# Fitting a minibinder to a sugar transporter IIB subunit

The surface that this binder covers is made of short helical stretches and the loops beside them. Prolines, tyrosines and a methionine offer places for nonpolar packing, while arginines, glutamines and serines offer charge and hydrogen bonds. It belongs to the PTS sugar transporter subunit IIB from Erysipelotrichaceae, and the binder is a helical minibinder of 94 residues.

Target sequence: MRILIICSSGMSSSVLVTNMQNAALALKIPAEIKALGRDESSQITLDYDVILLAPQARYQKDRFVKATNGQIPIEVIDPSSYGMLDGKKVLEQALRIAGK

Starting binder sequence: GAGEVANIVLKADLSLEALEDLKFVAEILYYANFEGESFDPNIVVNRMKEKHKDDPDVLEAIDYLVTFSEKELEEAMAFLDRMIRKKVAEEENN

Every structure and outcome here is computed, and none rests on a binding measurement.

In the starting model, the binder's helix 2 supplies much of the interface, setting F24 among target P55, Q56, P79 and Y82. The following loop and helix 3 cover target S80, G83 and M84, and helix 5 lies against target Y59. Each round makes one or more replacements in the parent sequence, meaning the best design so far, and is judged against it. Replacement positions always refer to the binder.

## The polar side of helix 2 and its neighbours

Round 1 changes E to D at position 20, E to A at position 27 and K to L at position 51. If these replacements were made, binding would probably be severely compromised. In the parent, binder E20 and E27 form salt bridges with target R38 and R58, respectively, and binder K51 hydrogen-bonds to target S9. Aspartate has less reach than glutamate, and alanine and leucine have no polar side-chain groups. The variant cannot be placed reliably on the target, so the cost of each change is unknown, and all are discarded.

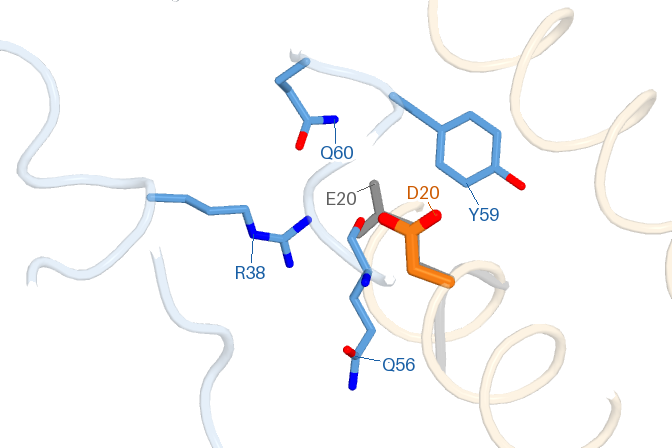
E to D at position 20, laid onto the parent's pose, with the old side chain gray, the new one orange and target R38, Q56, Y59 and Q60 blue. Throughout, dashed lines are the polar contacts of just the one model drawn; the text follows the consensus of the predictions, so the two can differ.

Round 2 changes E to P at position 17. Probably, this leaves the binder holding the target about as tightly as before. The glutamate's hydrogen bond to target S9 disappears and the proline only grazes target R38, while binder R47 gains a hydrogen bond to the backbone of target G83. The lost bond may be worth little, or the new one may offset it. The parent sequence stays.

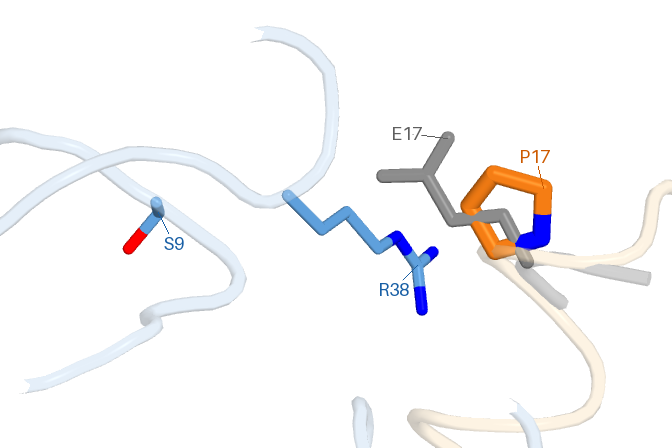
E to P at position 17, with target S9 and R38.

Round 3 changes E to D at position 17, D to Y at position 21 and R to F at position 47. Adding these to the binder should make binding much weaker. In the parent, binder E17 and D21 hydrogen-bond to target S9 and Q56, respectively, and R47 brushes target G10, M11, G83 and L85. The new aromatic rings may be hard to accommodate, but no dependable pose emerges to test that idea. None of the changes is kept.

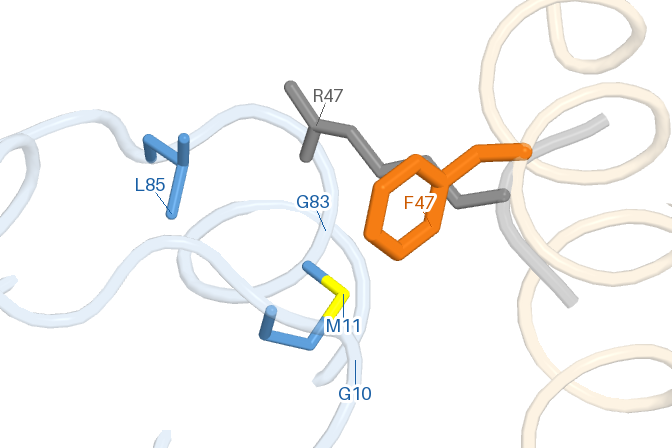
R to F at position 47, laid onto the parent's pose, with target G10, M11, G83 and L85.

Round 4 changes E to Y at position 20, K to F at position 23 and F to L at position 39. With these in place, predicted binding is far weaker than for the parent sequence, which is retained. Tyrosine cannot reproduce the salt bridge from binder E20 to target R38, nor phenylalanine the hydrogen bond from K23 to target Y59. Leucine offers less surface where F39 rests on target S80 and M84. Any of these could matter, and the variant's placement is uncertain.

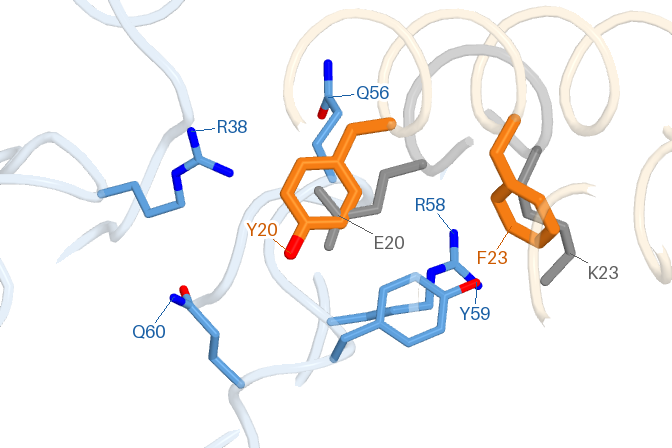
E to Y at position 20 and K to F at position 23, with target R38, Q56, R58, Y59 and Q60.

Round 5 changes D to N at position 40, I to V at position 43 and R to K at position 85. This conservative set is predicted to leave binding essentially as it is. Position 40 still skims target M84, valine packs against M84 as isoleucine does, and lysine takes over the contact with target Y59. Similar side chains appear to do similar work here, and the parent sequence stands.

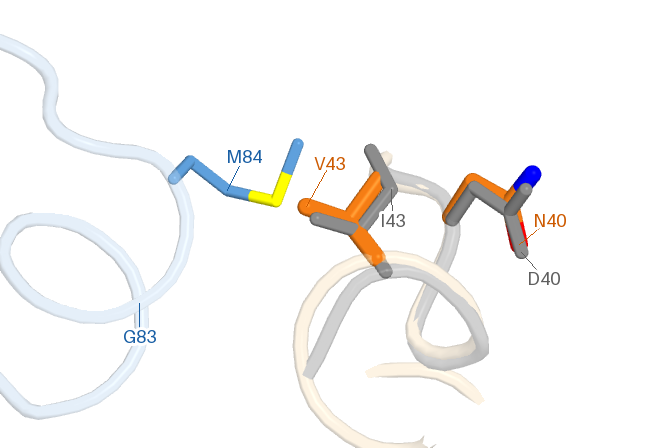
I to V at position 43 and D to N at position 40, with target G83 and M84.

Round 6 changes D to H at position 21. The variant's engagement with the target likely fades sharply. Binder D21 hydrogen-bonds to target Q56, and with histidine there the binder finds no convincing pose. Histidine can form hydrogen bonds too, so the aspartate's small size, geometry or charge is probably what suits this spot. The tyrosine in round 3 may meet the same difficulty. D21 is kept.

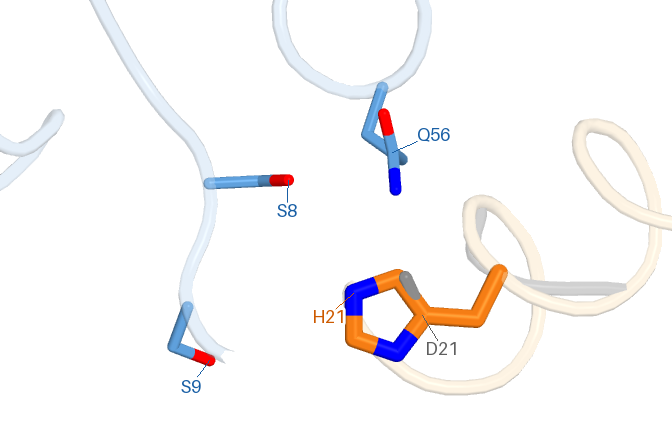
D to H at position 21, laid onto the parent's pose, with target S8, S9 and Q56.

Round 7 changes E to D at position 17. If this replacement were made alone, binding would probably be all but untouched. The shorter acid trades a hydrogen bond with target S9 for a salt bridge with target R38, apparently an even exchange. It is not adopted here, but the result suggests that the loss in round 3 comes from the other replacements.

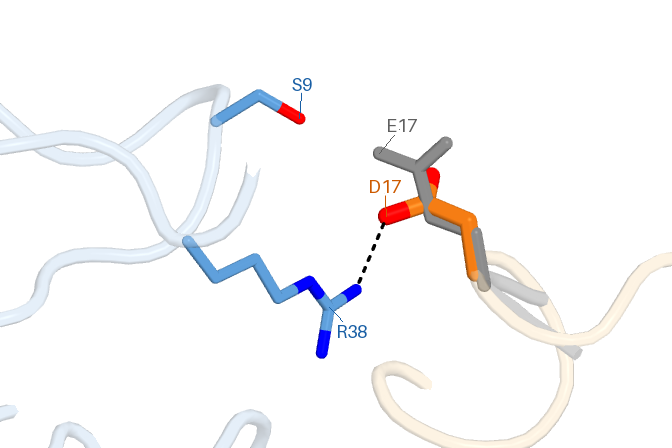
E to D at position 17, with target S9 and R38.

## The nonpolar centre

Round 8 changes F to I at position 24. Probably, this leaves the binder gripping the target far less tightly. The parent's ring lies against target P55, Q56, P79 and Y82, whereas the isoleucine variant has no well-defined position on the target. Flat aromatic faces pack well against proline rings, and a shorter, branched side chain probably cannot fill the same space. F24 stays.

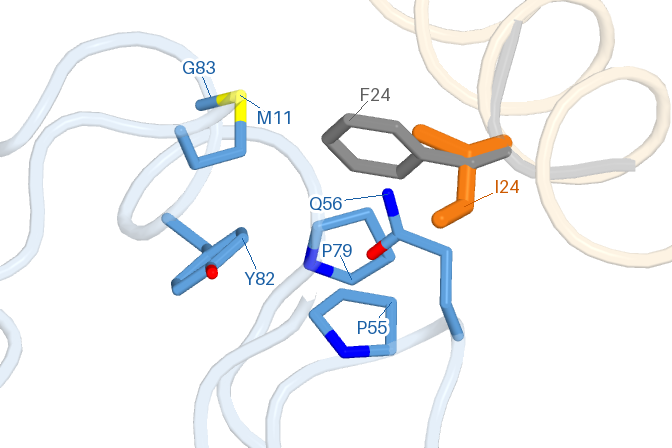
F to I at position 24, laid onto the parent's pose, with target residues including P55, Q56, P79 and Y82.

Round 9 changes E to P at position 17, F to M at position 24 and I to R at position 84. Adding these should make binding much weaker. Methionine removes the central ring, and arginine brings a charge to the spot where binder I84 meets target Y59. Since the proline alone is tolerated in round 2, suspicion falls on these two, although there is no trustworthy pose to inspect. The parent sequence is unchanged.

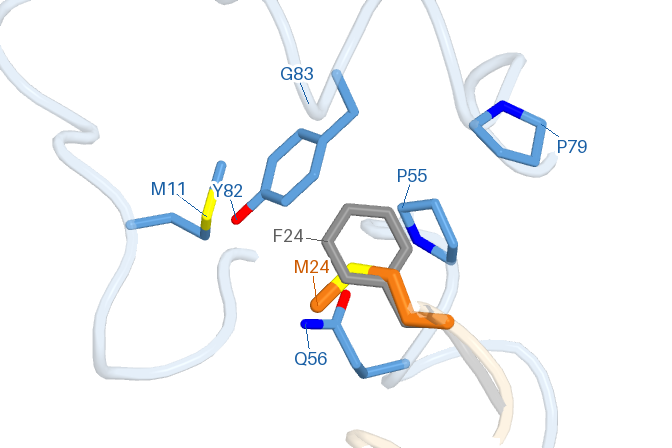
F to M at position 24, laid onto the parent's pose, with target residues including P55, P79 and Y82.

Round 10 changes F to L at position 24, D to G at position 81 and R to K at position 85. With these in place, computed binding is far weaker than for the parent sequence, and the variant, which cannot be placed with confidence, is dropped. Glycine removes the side chain that hydrogen-bonds to target Y59 and may loosen helix 5, while the lysine is tolerated in round 5. Leucine's effect is not isolated, but the result fits a need for a ring at position 24.

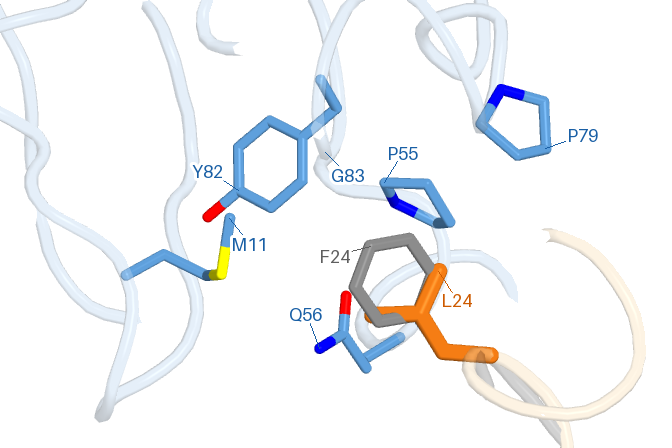
F to L at position 24, laid onto the parent's pose, with target residues including P55, P79 and Y82.

## The charged rim along helix 2

Round 11 changes Y to R at position 31. This replacement is predicted to strengthen binding. The tyrosine packs against target P79; arginine preserves that contact and adds a salt bridge to target D78. Elsewhere, binder R47 gains a hydrogen bond to the backbone of target G83, binder E20 loses its bond to target Q60, and binder E37 comes near the like charge of D78. The likely advantage is that arginine's long stem can pack while its tip pairs with an acid. The variant becomes the parent sequence.

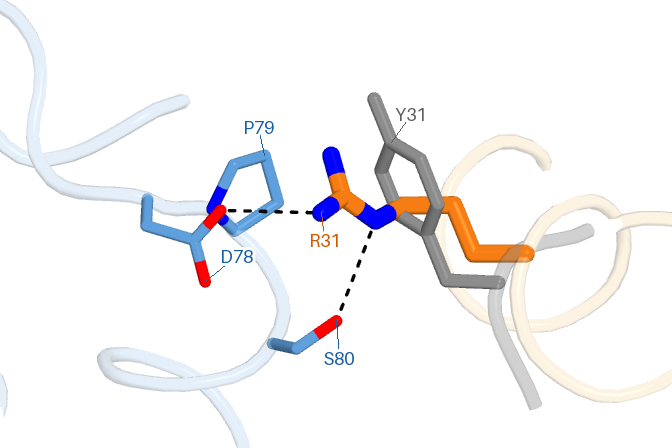
Y to R at position 31, with target D78, P79 and S80.

Round 12 changes E to D at position 20, E to F at position 27 and F to Y at position 39. The variant's engagement with the target likely falls steeply. As in round 1, both glutamates that pair with target R38 and R58 are altered, and no reliable pose results. This hints that those salt bridges matter, though the added hydroxyl near target S80 and M84 could also contribute. Nothing is carried forward.

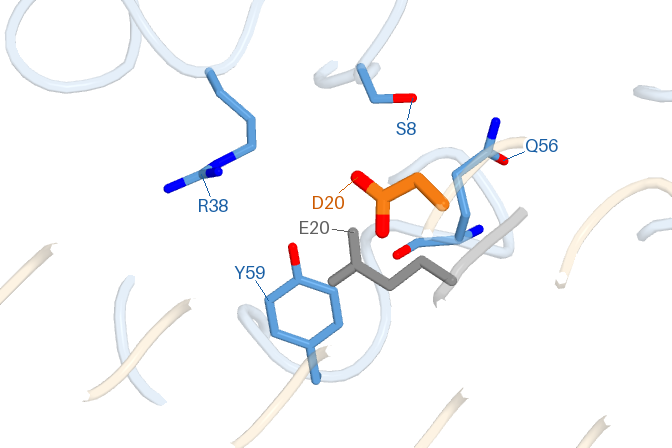
E to D at position 20, with target S8, R38, Q56 and Y59.

Round 13 changes E to D at position 17, K to F at position 23 and H to Y at position 52. If these replacements were made, binding would probably be improved. Binder E17 only grazes target R38 in this parent, whereas D17 forms a salt bridge with it. Binder K23 hydrogen-bonds to target Y59 but holds a positive charge near target R58; F23 gives up the bond and packs against R58 instead. Position 52 makes no lasting contact in either form, and binder R47 gains packing against target L85.

Relief of repulsion at position 23 is a plausible explanation, particularly as D17 alone makes little difference in round 7. However, F23 is never tested alone and also appears in the unfavorable set of round 4, so the credit belongs to the group. All three replacements enter the parent sequence.

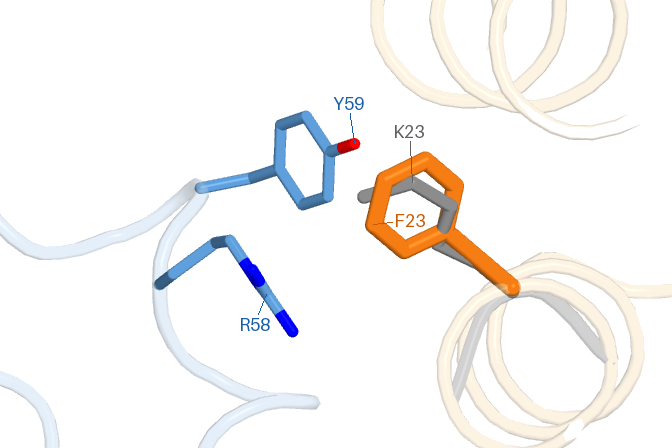
K to F at position 23, with target R58 and Y59.

## The periphery of the interface

Round 14 changes Y to L at position 30. Probably, this leaves the binder attached about as tightly. Although the position lies in helix 2 next to R31, neither side chain keeps a contact with the target. Consecutive helical residues point about 100 degrees apart, so neighbours can have very different roles. Y30 is retained.

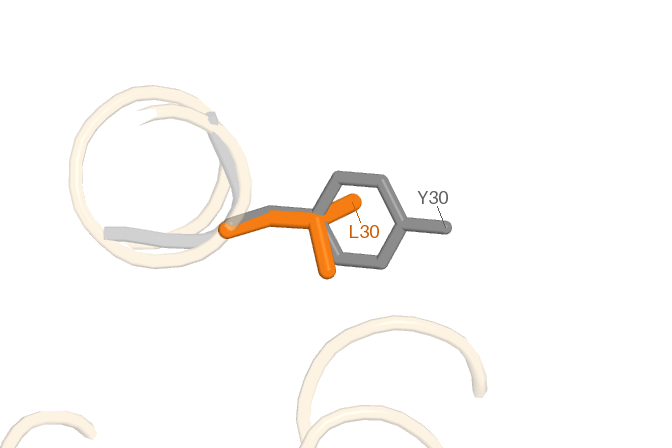
Y to L at position 30, with no target residue close enough to draw.

Round 15 changes E to K at position 4. Adding this to the binder should make binding little different. Neither residue has a steady partner on the target, and this site in helix 1 is presumably too remote for a charge reversal to matter. The parent keeps E4.

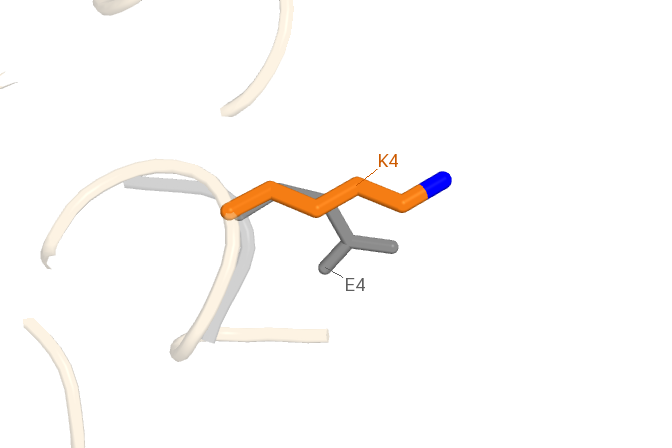
E to K at position 4, with no target residue near enough to show.

Round 16 changes F to L at position 68. With leucine in place, modelled binding is about the same as for the parent sequence, which stays. This loop position makes no persistent target contact before or after, which probably explains why its ring is dispensable for predicted binding while that of F24 is not.

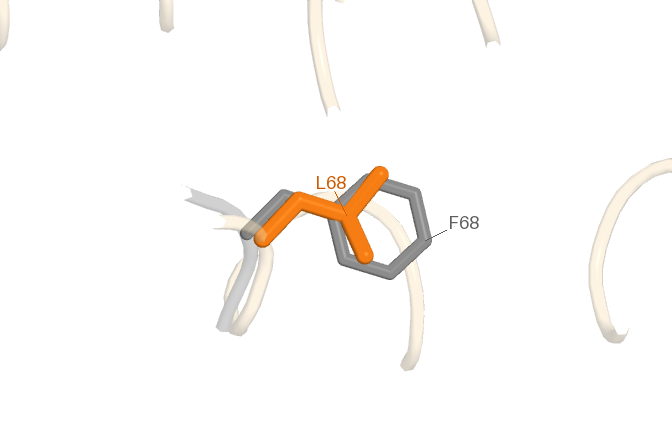
F to L at position 68, with no target residue within drawing range.

Round 17 changes E to K at position 35. This charge reversal is expected to leave binding much as it is. Neither loop residue engages the target steadily, but other contacts shift. Binder E37 loses both its hydrogen bond to target S80 and its unfavorable closeness to target D78, while binder K51 gains a hydrogen bond to the backbone of target S9. These effects may cancel, and the replacement is not adopted.

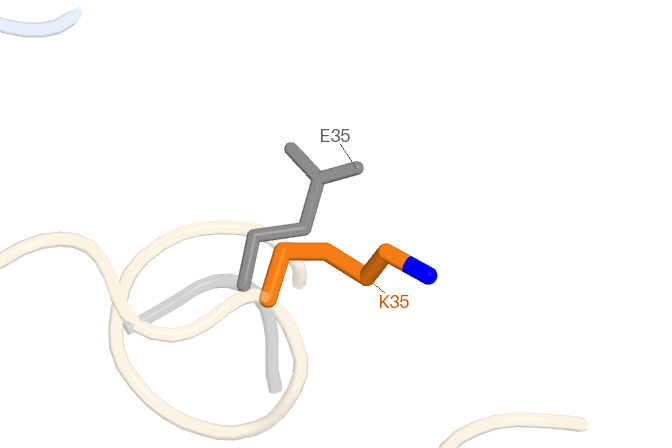
E to K at position 35, with no target residue close enough to appear.

## The polar contacts of helices 2 and 3

Round 18 changes D to W at position 21, R to W at position 31 and R to E at position 47. The variant's engagement with the target likely weakens greatly. Binder W21 lies against target S8 and Q56 without the aspartate's hydrogen bond, and W31 loses the arginine's hold on target D78 and P79. Binder E47 hydrogen-bonds to target S12 in place of the contacts with G83 and L85. Binder I28 and E37 also let go of target P79 and S80, suggesting that this side of the interface loosens. The parent sequence is kept.

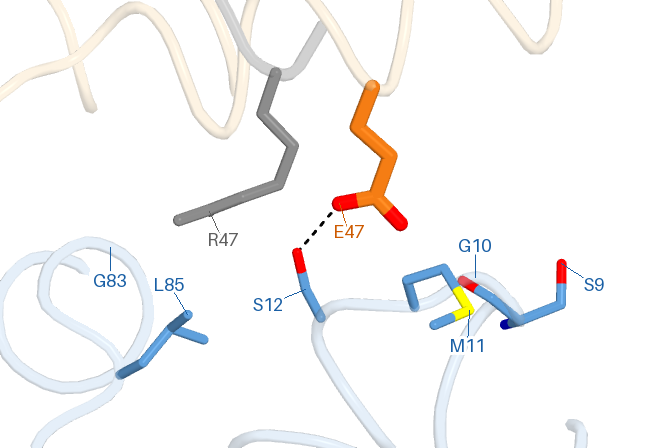
R to E at position 47, with target residues including S12, G83 and L85.

## The interface as a whole

The best design is the one from round 13. It carries E to D at position 17, K to F at position 23, Y to R at position 31 and H to Y at position 52. It is predicted to bind far better than the starting design, with a confidently modelled interface.

Final binder sequence: GAGEVANIVLKADLSLDALEDLFFVAEILYRANFEGESFDPNIVVNRMKEKYKDDPDVLEAIDYLVTFSEKELEEAMAFLDRMIRKKVAEEENN

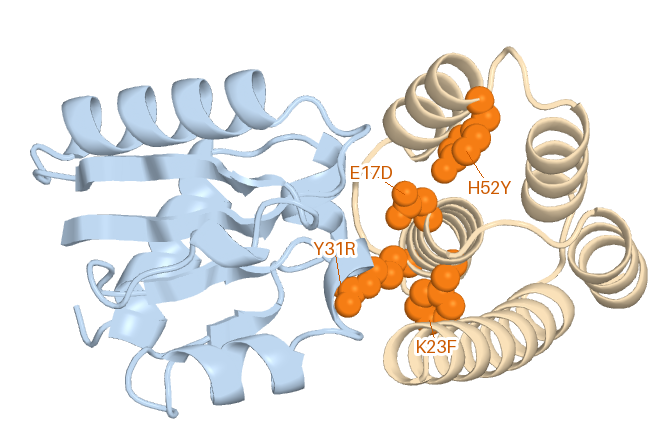
The final complex, with the target pale blue, the binder pale orange and the side chains that differ from the start as orange spheres.

The predictions favor a binder whose helix 2 places phenylalanine at position 24, against target P55, P79 and Y82, and a small acid at position 21, facing target Q56. Around this centre they favor complementary charge, with arginine at position 31 for target D78 and, on the less direct evidence of combined replacements, glutamates at positions 20 and 27 for target R38 and R58. Phenylalanine at position 23, beside target R58, is favored as part of a set with binder D17 and Y52.

In the modelled interface, binder F39, I43, V44 and R47 add support along target S80 to L85, and binder D81, I84 and R85 surround target Y59. Position 17 tolerates some variety, positions 40, 43 and 85 accept conservative replacements, and the changes tried at positions 4, 30, 35 and 68 bring no predicted gain. The predictions argue against an aliphatic side chain at position 24, a bulky ring at position 21, and combinations that disturb several salt bridges or hydrogen bonds at once.